The binder covers a mostly β-sheet surface of a phosphopantetheinyl transferase from Nonomuraea, formed by the enzyme's N-terminal segment, two strands near its C-terminus and the adjoining loops. It is a 64-residue minibinder that meets this surface with its third strand and both helices. All structures and outcomes described here are computed, not measured.

Target sequence: MNRWGSAMVGFAGLSRPQELVGDMRLEEVYTAAERLRSGYGRTLQHWAGRLAGKYAVLRLLGVSATAEHLGQAEVLPRPTANCAKTAVCHTGHPPAVRLAGALRAAAGPGQQIRLSLSHTDGKVLAVAVASARLPEDEDEA

Starting binder sequence: MDKAEFDEDGNLIIIVEEGKVVLKHTFYKEMLTIFSGAEDPAKELREFIENVIELAREVLRSDQ

Backbone model:
Amino acid sequence: MNRWGSAMVGFAGLSRPQELVGDMRLEEVYTAAERLRSGYGRTLQHWAGRLAGKYAVLRLLGVSATAEHLGQAEVLPRPTANCAKTAVCHTGHPPAVRLAGALRAAAGPGQQIRLSLSHTDGKVLAVAVASARLPEDEDEA
Amino acid sequence: MDKAEFDEDGNLIIIVEEGKVVLKHTFYKEMLTIFSGAEDPAKELREFIENVIELAREVLRSDQ
Repeated sequence: MNRWGSAMVGFAGLSRPQELVGDMRLEEVYTAAERLRSGYGRTLQHWAGRLAGKYAVLRLLGVSATAEHLGQAEVLPRPTANCAKTAVCHTGHPPAVRLAGALRAAAGPGQQIRLSLSHTDGKVLAVAVASARLPEDEDEA
Repeated sequence: MDKAEFDEDGNLIIIVEEGKVVLKHTFYKEMLTIFSGAEDPAKELREFIENVIELAREVLRSDQ
């Protein structure tokens, strides 16, 4: 496991989410929840953002970028325990990572993955770091 | 001058010639301790900062 992972995904000039994943199956790369939430957007920004997050997480974990592995890193927004606890969220709800299968095994039970995304009109940047589990993360269950 | 700094809310602010990028919730101040476990924390942090500066330049370029 590395100390951080990063990725960039371009979506400018693309019209369908399948174009982001090439020959991979869209349903293998994205969970049903990810596809539902991404489909509400007017652009491919949400699709590209989740994909950039997936790549950043795989690079953090040192796991190869197959469709199966990308689908095992679910990226959805949710409030942190700290954000909920203070009743003040200055930056909105950050993306959260849920790991399954081989990725969950690679991370181990004592690690939390934190993810940050930023975008322009046509590109998304993602950075992922691993840290020890914090008390506020336990409250999320 | 190119730089990357954390603000008081834990966001990473990246300023380069091409503009500014903000990575929200990337690193709370307490999370910077992940580099303290490295064999050379200053080197690890420098490499991270250089990487995010380079990525910010690439994101901010309109045509390549």

Each step makes one or more substitutions in the template, meaning the best binder so far.

## Step 1: p.Leu55Ala

Binder Leu55, in helix 2, rests against target Ser6 and Leu125. With alanine in its place the design ranks worse, and the template is unchanged. The variant cannot be placed reliably on the target; a methyl group is probably too short to fill the space leucine leaves.

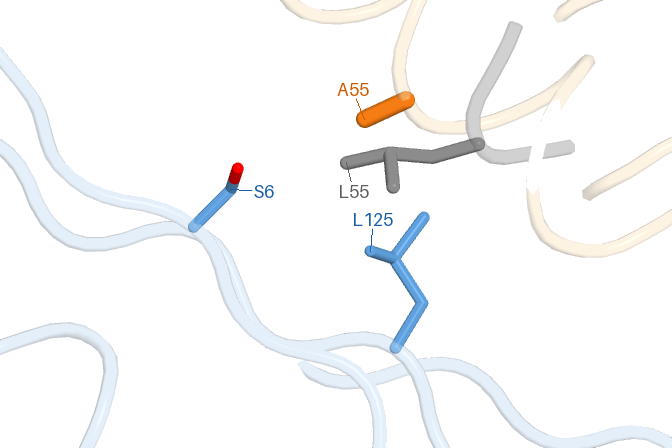
p.Leu55Ala, with the old side chain in gray, the new one in orange, and target Ser6 and Leu125 in blue. Dashes in these pictures mark polar contacts in a single prediction; only those that persist from model to model count as bonds in the text.

## Step 2: p.Glu8Lys + p.Asn51Met

Binder Glu8 lies in a loop with no consistent target contact, while Asn51, in helix 2, touches target Trp4 and hydrogen-bonds to Ser6. The modelled interaction gets much stronger, and this variant becomes the template.

Lys8 likewise has no lasting contact, and Met51 stays against target Trp4 without the hydrogen bond. The binder also shifts: its Val21 reaches target Thr120, its Leu23 exchanges target Leu125 for His119 and Thr120, and strand 3 loses backbone hydrogen bonds to target Ser116 and Ser118. A flexible, nonpolar methionine plausibly suits the tryptophan ring better than an amide does, but the gain cannot be assigned to either substitution alone.

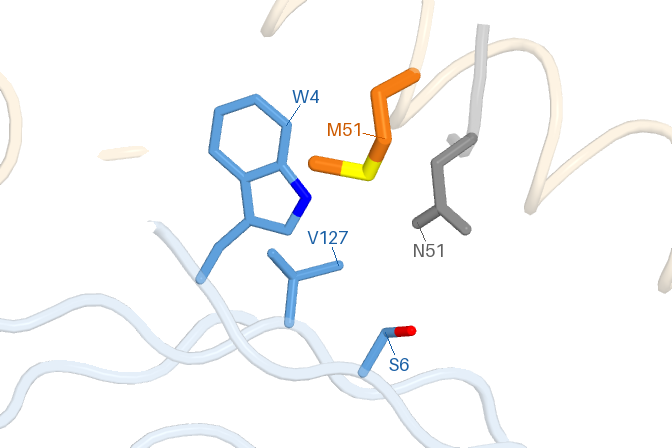
p.Asn51Met beside target Trp4, Ser6 and Val127.

## Step 3: p.Leu23Asn

In strand 3, binder Leu23 lies over target Ser118, His119 and Thr120. The asparagine variant is a poorer predicted binder and is set aside. Asn23 hydrogen-bonds to target Ser118 and the His119 backbone, while binder Val21 loses touch with target Thr120. The new bonds may not repay the lost packing and the cost of stripping water from an amide.

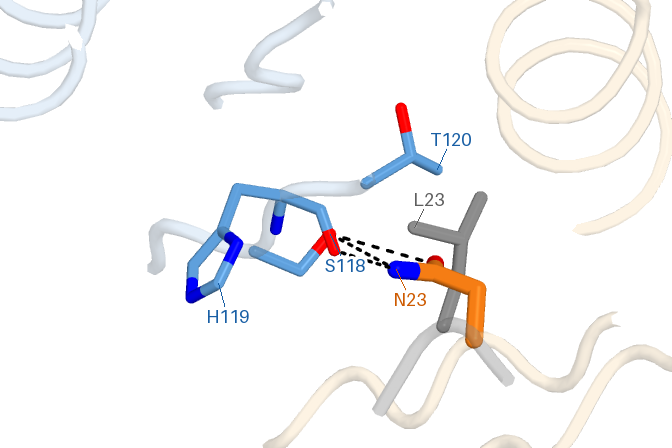
p.Leu23Asn with target Ser118, His119 and Thr120.

## Step 4: p.Leu23Ser + p.Leu60Ala

Two binder leucines are shortened: Leu23, which covers target Ser118 to Thr120, and Leu60 in helix 2, which only grazes target Thr120. The pair is predicted to destabilize the complex greatly and is not kept. No dependable binding arrangement emerges. Lost nonpolar bulk at position 23 would agree with step 3, although the change at position 60 may also contribute.

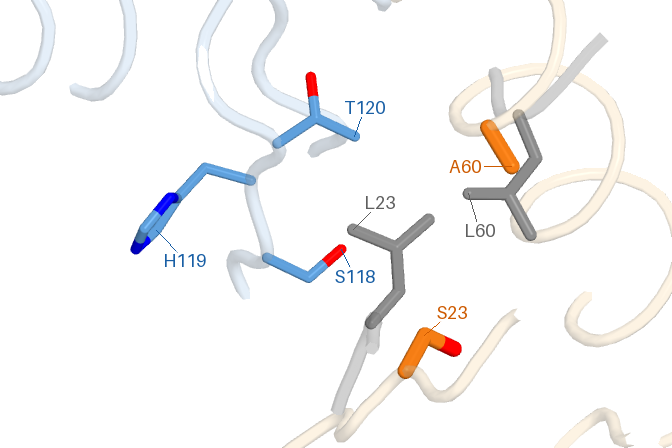
p.Leu23Ser + p.Leu60Ala, laid onto the template's pose, with target Ser118, His119 and Thr120.

## Step 5: p.His25Met

Binder His25, in strand 3, hydrogen-bonds to target Ser116 and Ser118 and sits against Leu117, Ser118 and Leu125. Methionine makes the design far more likely to bind, by the model, and is carried forward.

Met25 spans target Ser116, Leu117, Ser118, Leu125 and Val127. Binder Lys24 gains a backbone hydrogen bond to target Ser118, while binder Leu23 withdraws from target His119 and Thr120. Despite its serines, this patch appears to favor a pliable nonpolar side chain that reaches the leucine and valine of the neighboring strand.

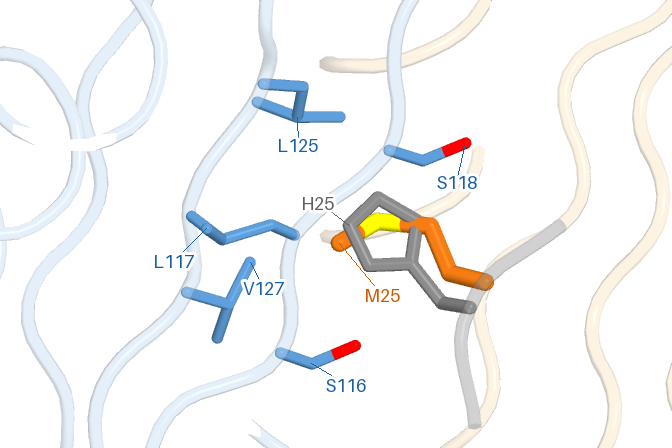
p.His25Met among target Ser116, Leu117, Ser118, Leu125 and Val127.

## Step 6: p.Phe35Trp

Binder Phe35, in helix 1, makes only glancing contact with target Arg3 and Trp4. The tryptophan variant ranks far worse, so phenylalanine stays. Its position on the target is too uncertain to show a cause, but the larger ring may crowd the interface or disturb the binder's own helices.

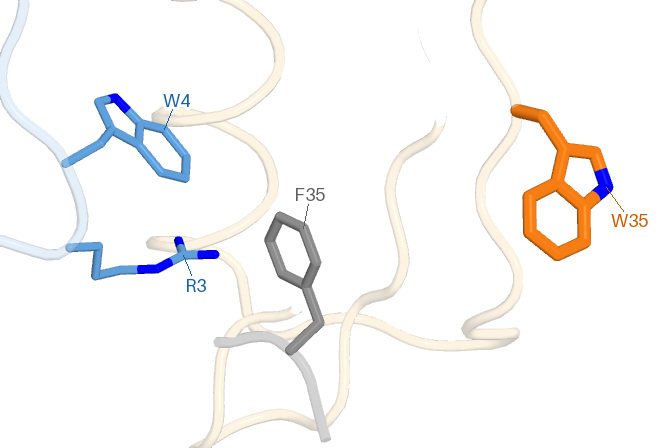
p.Phe35Trp, superimposed on the template's pose, near target Arg3 and Trp4.

## Step 7: p.Asp63Asn

Near the end of helix 2, binder Asp63 touches and hydrogen-bonds to target Thr120. Predicted binding is about the same with asparagine, and the template stands. Asn63 keeps both interactions, suggesting that they do not need a negative charge.

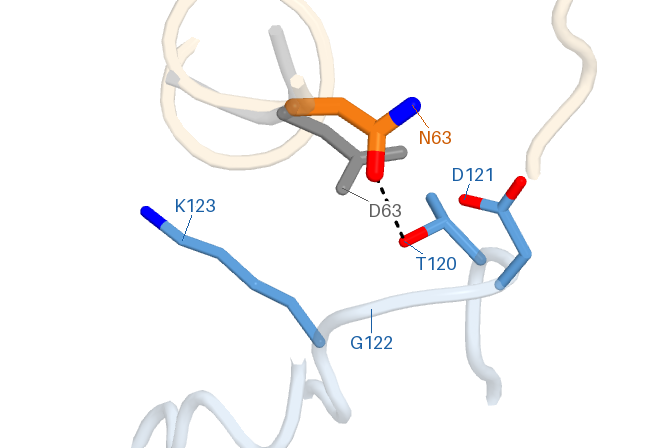
p.Asp63Asn alongside target Thr120, Asp121, Gly122 and Lys123.

## Step 8: p.Met25Tyr

Tyrosine replaces binder Met25, which bridges target Ser116 to Ser118 and the nearby Leu125 and Val127. The modelled interaction gets much weaker, and methionine is retained. The variant has no well-defined placement, perhaps because a rigid, bulky ring cannot follow the contours that methionine fits.

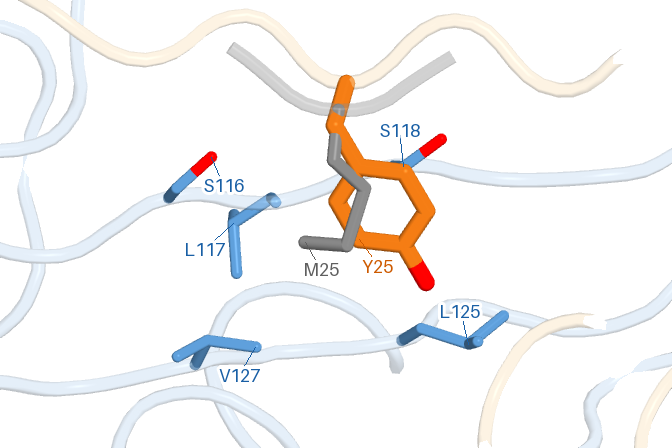
p.Met25Tyr with target Ser116, Leu117, Ser118, Leu125 and Val127.

## Step 9: p.Tyr28Ser

Binder Tyr28, in the loop after strand 3, leans on target Pro94. Serine is predicted to stabilize the complex and enters the template. Ser28 has no persistent target contact. Binder Glu30 also loses a backbone hydrogen bond to target Ser131, and binder Leu55 no longer touches target Met8. These losses do not explain the improvement.

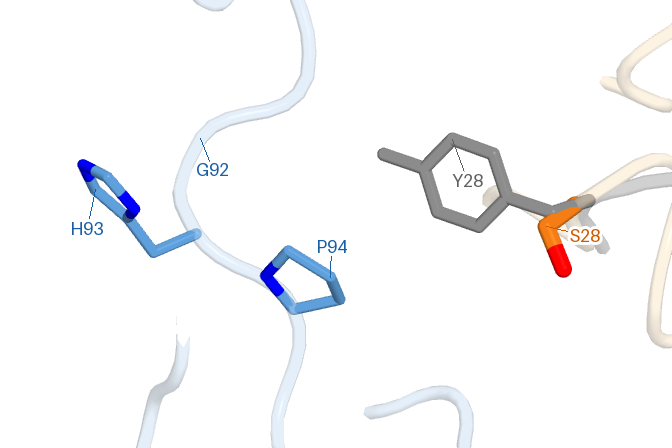
p.Tyr28Ser near target Gly92, His93 and Pro94.

## Step 10: p.Ala38Gln

Binder Ala38, in the loop between the helices, has no regular partner on the target. Glutamine leaves the ranking essentially unchanged and is not adopted. Gln38 finds no partner either, which probably accounts for the tolerance, although binder Val21 loses its contact with target Thr120.

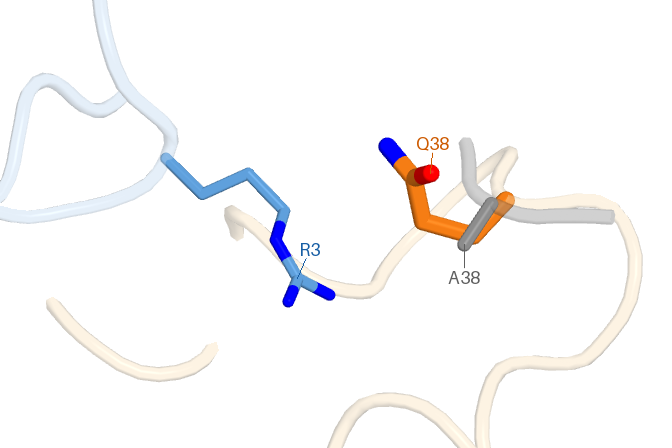
p.Ala38Gln with target Arg3.

## Step 11: p.Met25His

Binder Met25, lying across target Ser116 to Ser118, Leu125 and Val127, reverts to histidine. The result is a much poorer predicted binder and is discarded. His25 regains its hydrogen bonds to both target serines but misses Val127, and the backbone bond from binder Lys24 to target Ser118 disappears. As in step 5, nonpolar reach and that backbone bond seem to outweigh histidine's polar contacts.

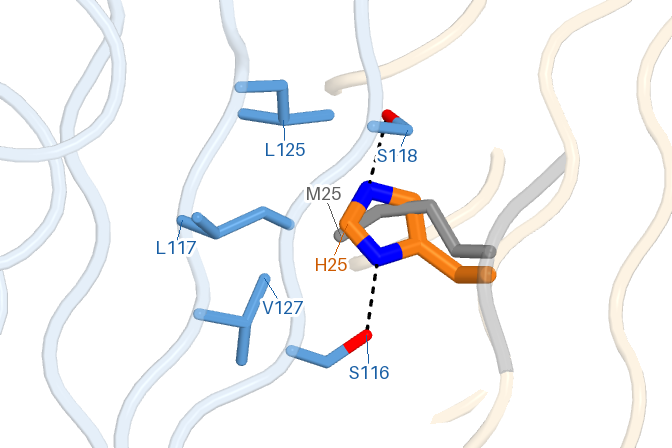
p.Met25His among target Ser116, Leu117, Ser118, Leu125 and Val127.

## Step 12: p.Glu58Val

In helix 2, binder Glu58 lies against target Met8. By the model, the valine variant is about as likely to bind, so the template is kept. Val58 touches the same methionine, which suggests that this contact relies on side-chain carbons more than on charge.

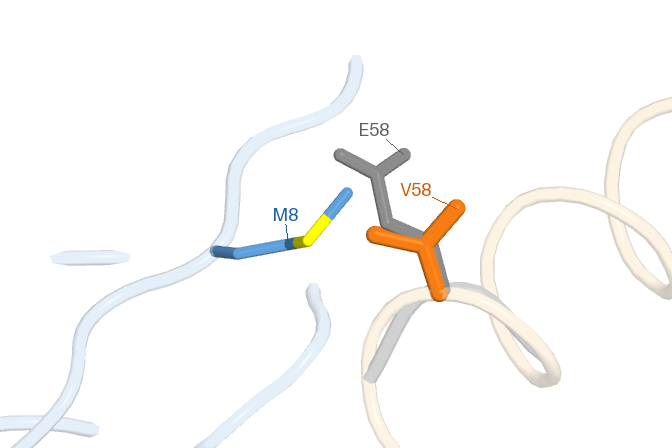
p.Glu58Val beside target Met8.

## Step 13: p.Phe48Thr

Binder Phe48, also in helix 2, contacts target Trp4 and Val127. Threonine is predicted to destabilize the complex severely and is not carried forward. No trustworthy docked structure results. A small, partly polar side chain probably leaves a gap where the ring joined two hydrophobic parts of the target.

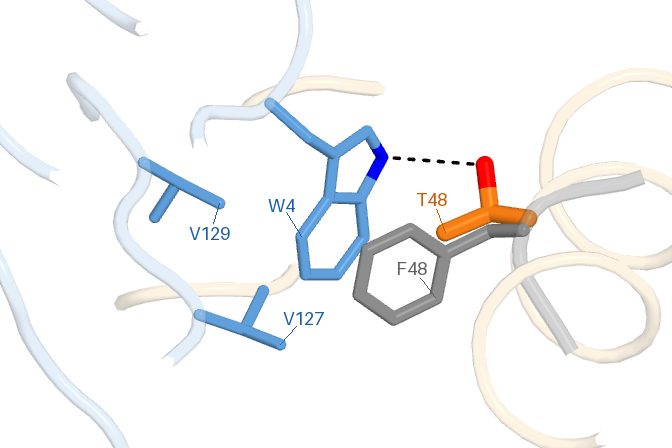
p.Phe48Thr with target Trp4, Val127 and Val129.

## Step 14: p.Leu23Met

In the current template, binder Leu23 rests only on target Ser118. Methionine ranks about level with it, and leucine stays. Met23 additionally reaches target His119, Thr120 and Leu125, while binder Val21 parts from target Thr120. The gains and loss may offset each other; either large nonpolar residue seems adequate here.

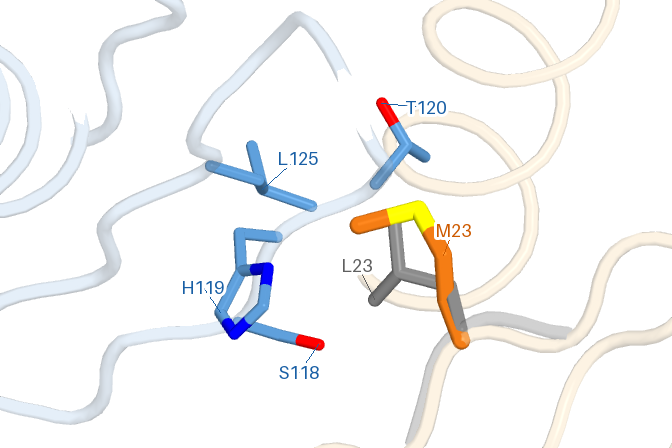
p.Leu23Met with target Ser118, His119, Thr120 and Leu125.

## Step 15: p.Leu55Glu

Glutamate replaces binder Leu55, which now contacts target Leu125. The modelled interaction holds roughly steady, and the template does not change. Glu55 preserves the contact. Given the result with alanine on an earlier template, side-chain length may matter more here than strict hydrophobicity, with glutamate's methylene groups supplying the packing.

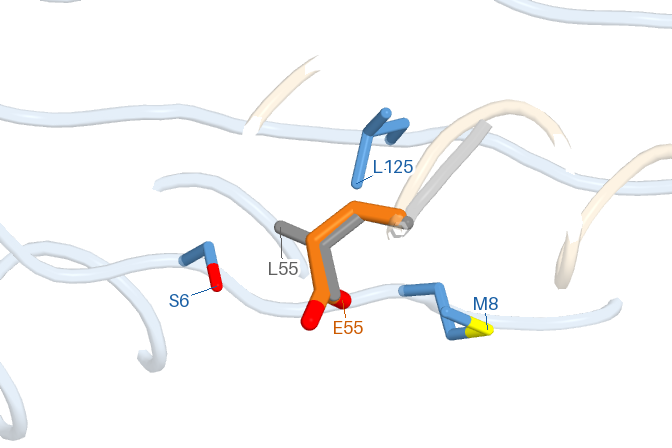
p.Leu55Glu near target Ser6, Met8 and Leu125.

## Step 16: p.Glu30His

Binder Glu30, in helix 1, sits against target Arg114 and Leu134. Histidine makes the design less likely to bind, by the model, and is dropped. His30 touches the same residues, so the contacts offer no explanation. Losing a negative charge near the arginine is a possible cause, although no salt bridge is modelled there.

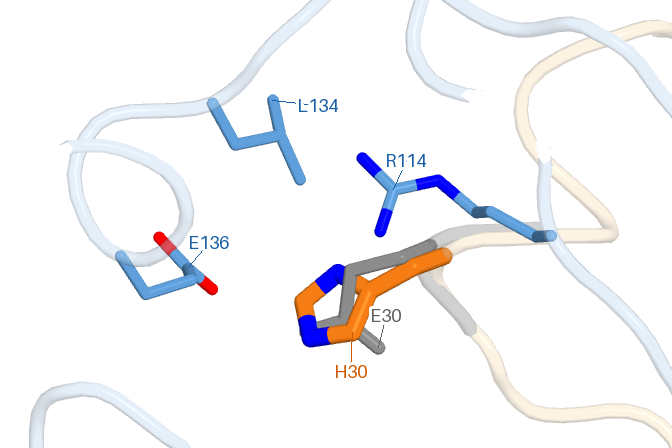
p.Glu30His with target Arg114, Leu134 and Glu136.

## Step 17: p.Asp63Asn

The substitution from step 7 recurs in the template carrying Ser28, where binder Asp63 hydrogen-bonds to target Thr120. Again the ranking hardly moves, and aspartate remains. Asn63 keeps that bond, packs against target Thr120 and adds a hydrogen bond to target Asp121, while binder Leu55 regains target Met8. Extra polar contacts at the rim may add little because they compete with water.

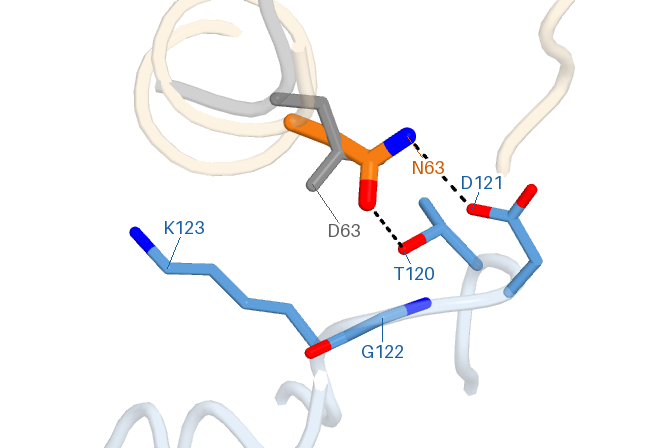
p.Asp63Asn next to target Thr120, Asp121, Gly122 and Lys123.

## The resulting design

The best design is the template from step 9, which carries p.Glu8Lys + p.His25Met + p.Tyr28Ser + p.Asn51Met. It ranks far better than the starting binder, and its interface is predicted with confidence.

Final binder sequence: MDKAEFDKDGNLIIIVEEGKVVLKMTFSKEMLTIFSGAEDPAKELREFIEMVIELAREVLRSDQ

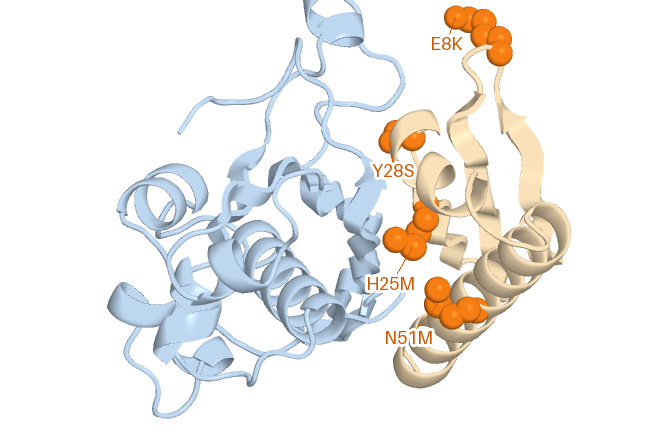
The whole final complex, with the target in pale blue, the binder in pale orange, and side chains that differ from the start as orange spheres.

## What this target wants from a binder

The predictions favor a nonpolar center. At binder position 25 they prefer flexible methionine, reaching from target Ser116 and Ser118 to Leu125 and Val127, far above histidine or tyrosine. At position 48 they strongly prefer phenylalanine to threonine against target Trp4 and Val127. Binder Met51 also covers target Trp4, though its benefit is seen only together with binder Lys8. In the final model, binder Phe27, Met31 and Ile34 extend the packing across the sheet, and binder Lys24 and Thr26 make backbone hydrogen bonds to target Ser118 and Ser116. A salt bridge joins binder Glu44 to target Arg3. None of these supporting residues is tested by substitution.

Around this center, the predictions favor leucine or methionine at binder position 23, a side chain longer than alanine at 55, glutamate over histidine at 30, and serine over tyrosine at 28. Positions 38, 58 and 63 tolerate the alternatives tried without a clear gain. The predictions argue against shrinking the large nonpolar residues that face the sheet, enlarging binder Phe35 to tryptophan, or trading nonpolar packing in strand 3 for side-chain hydrogen bonds.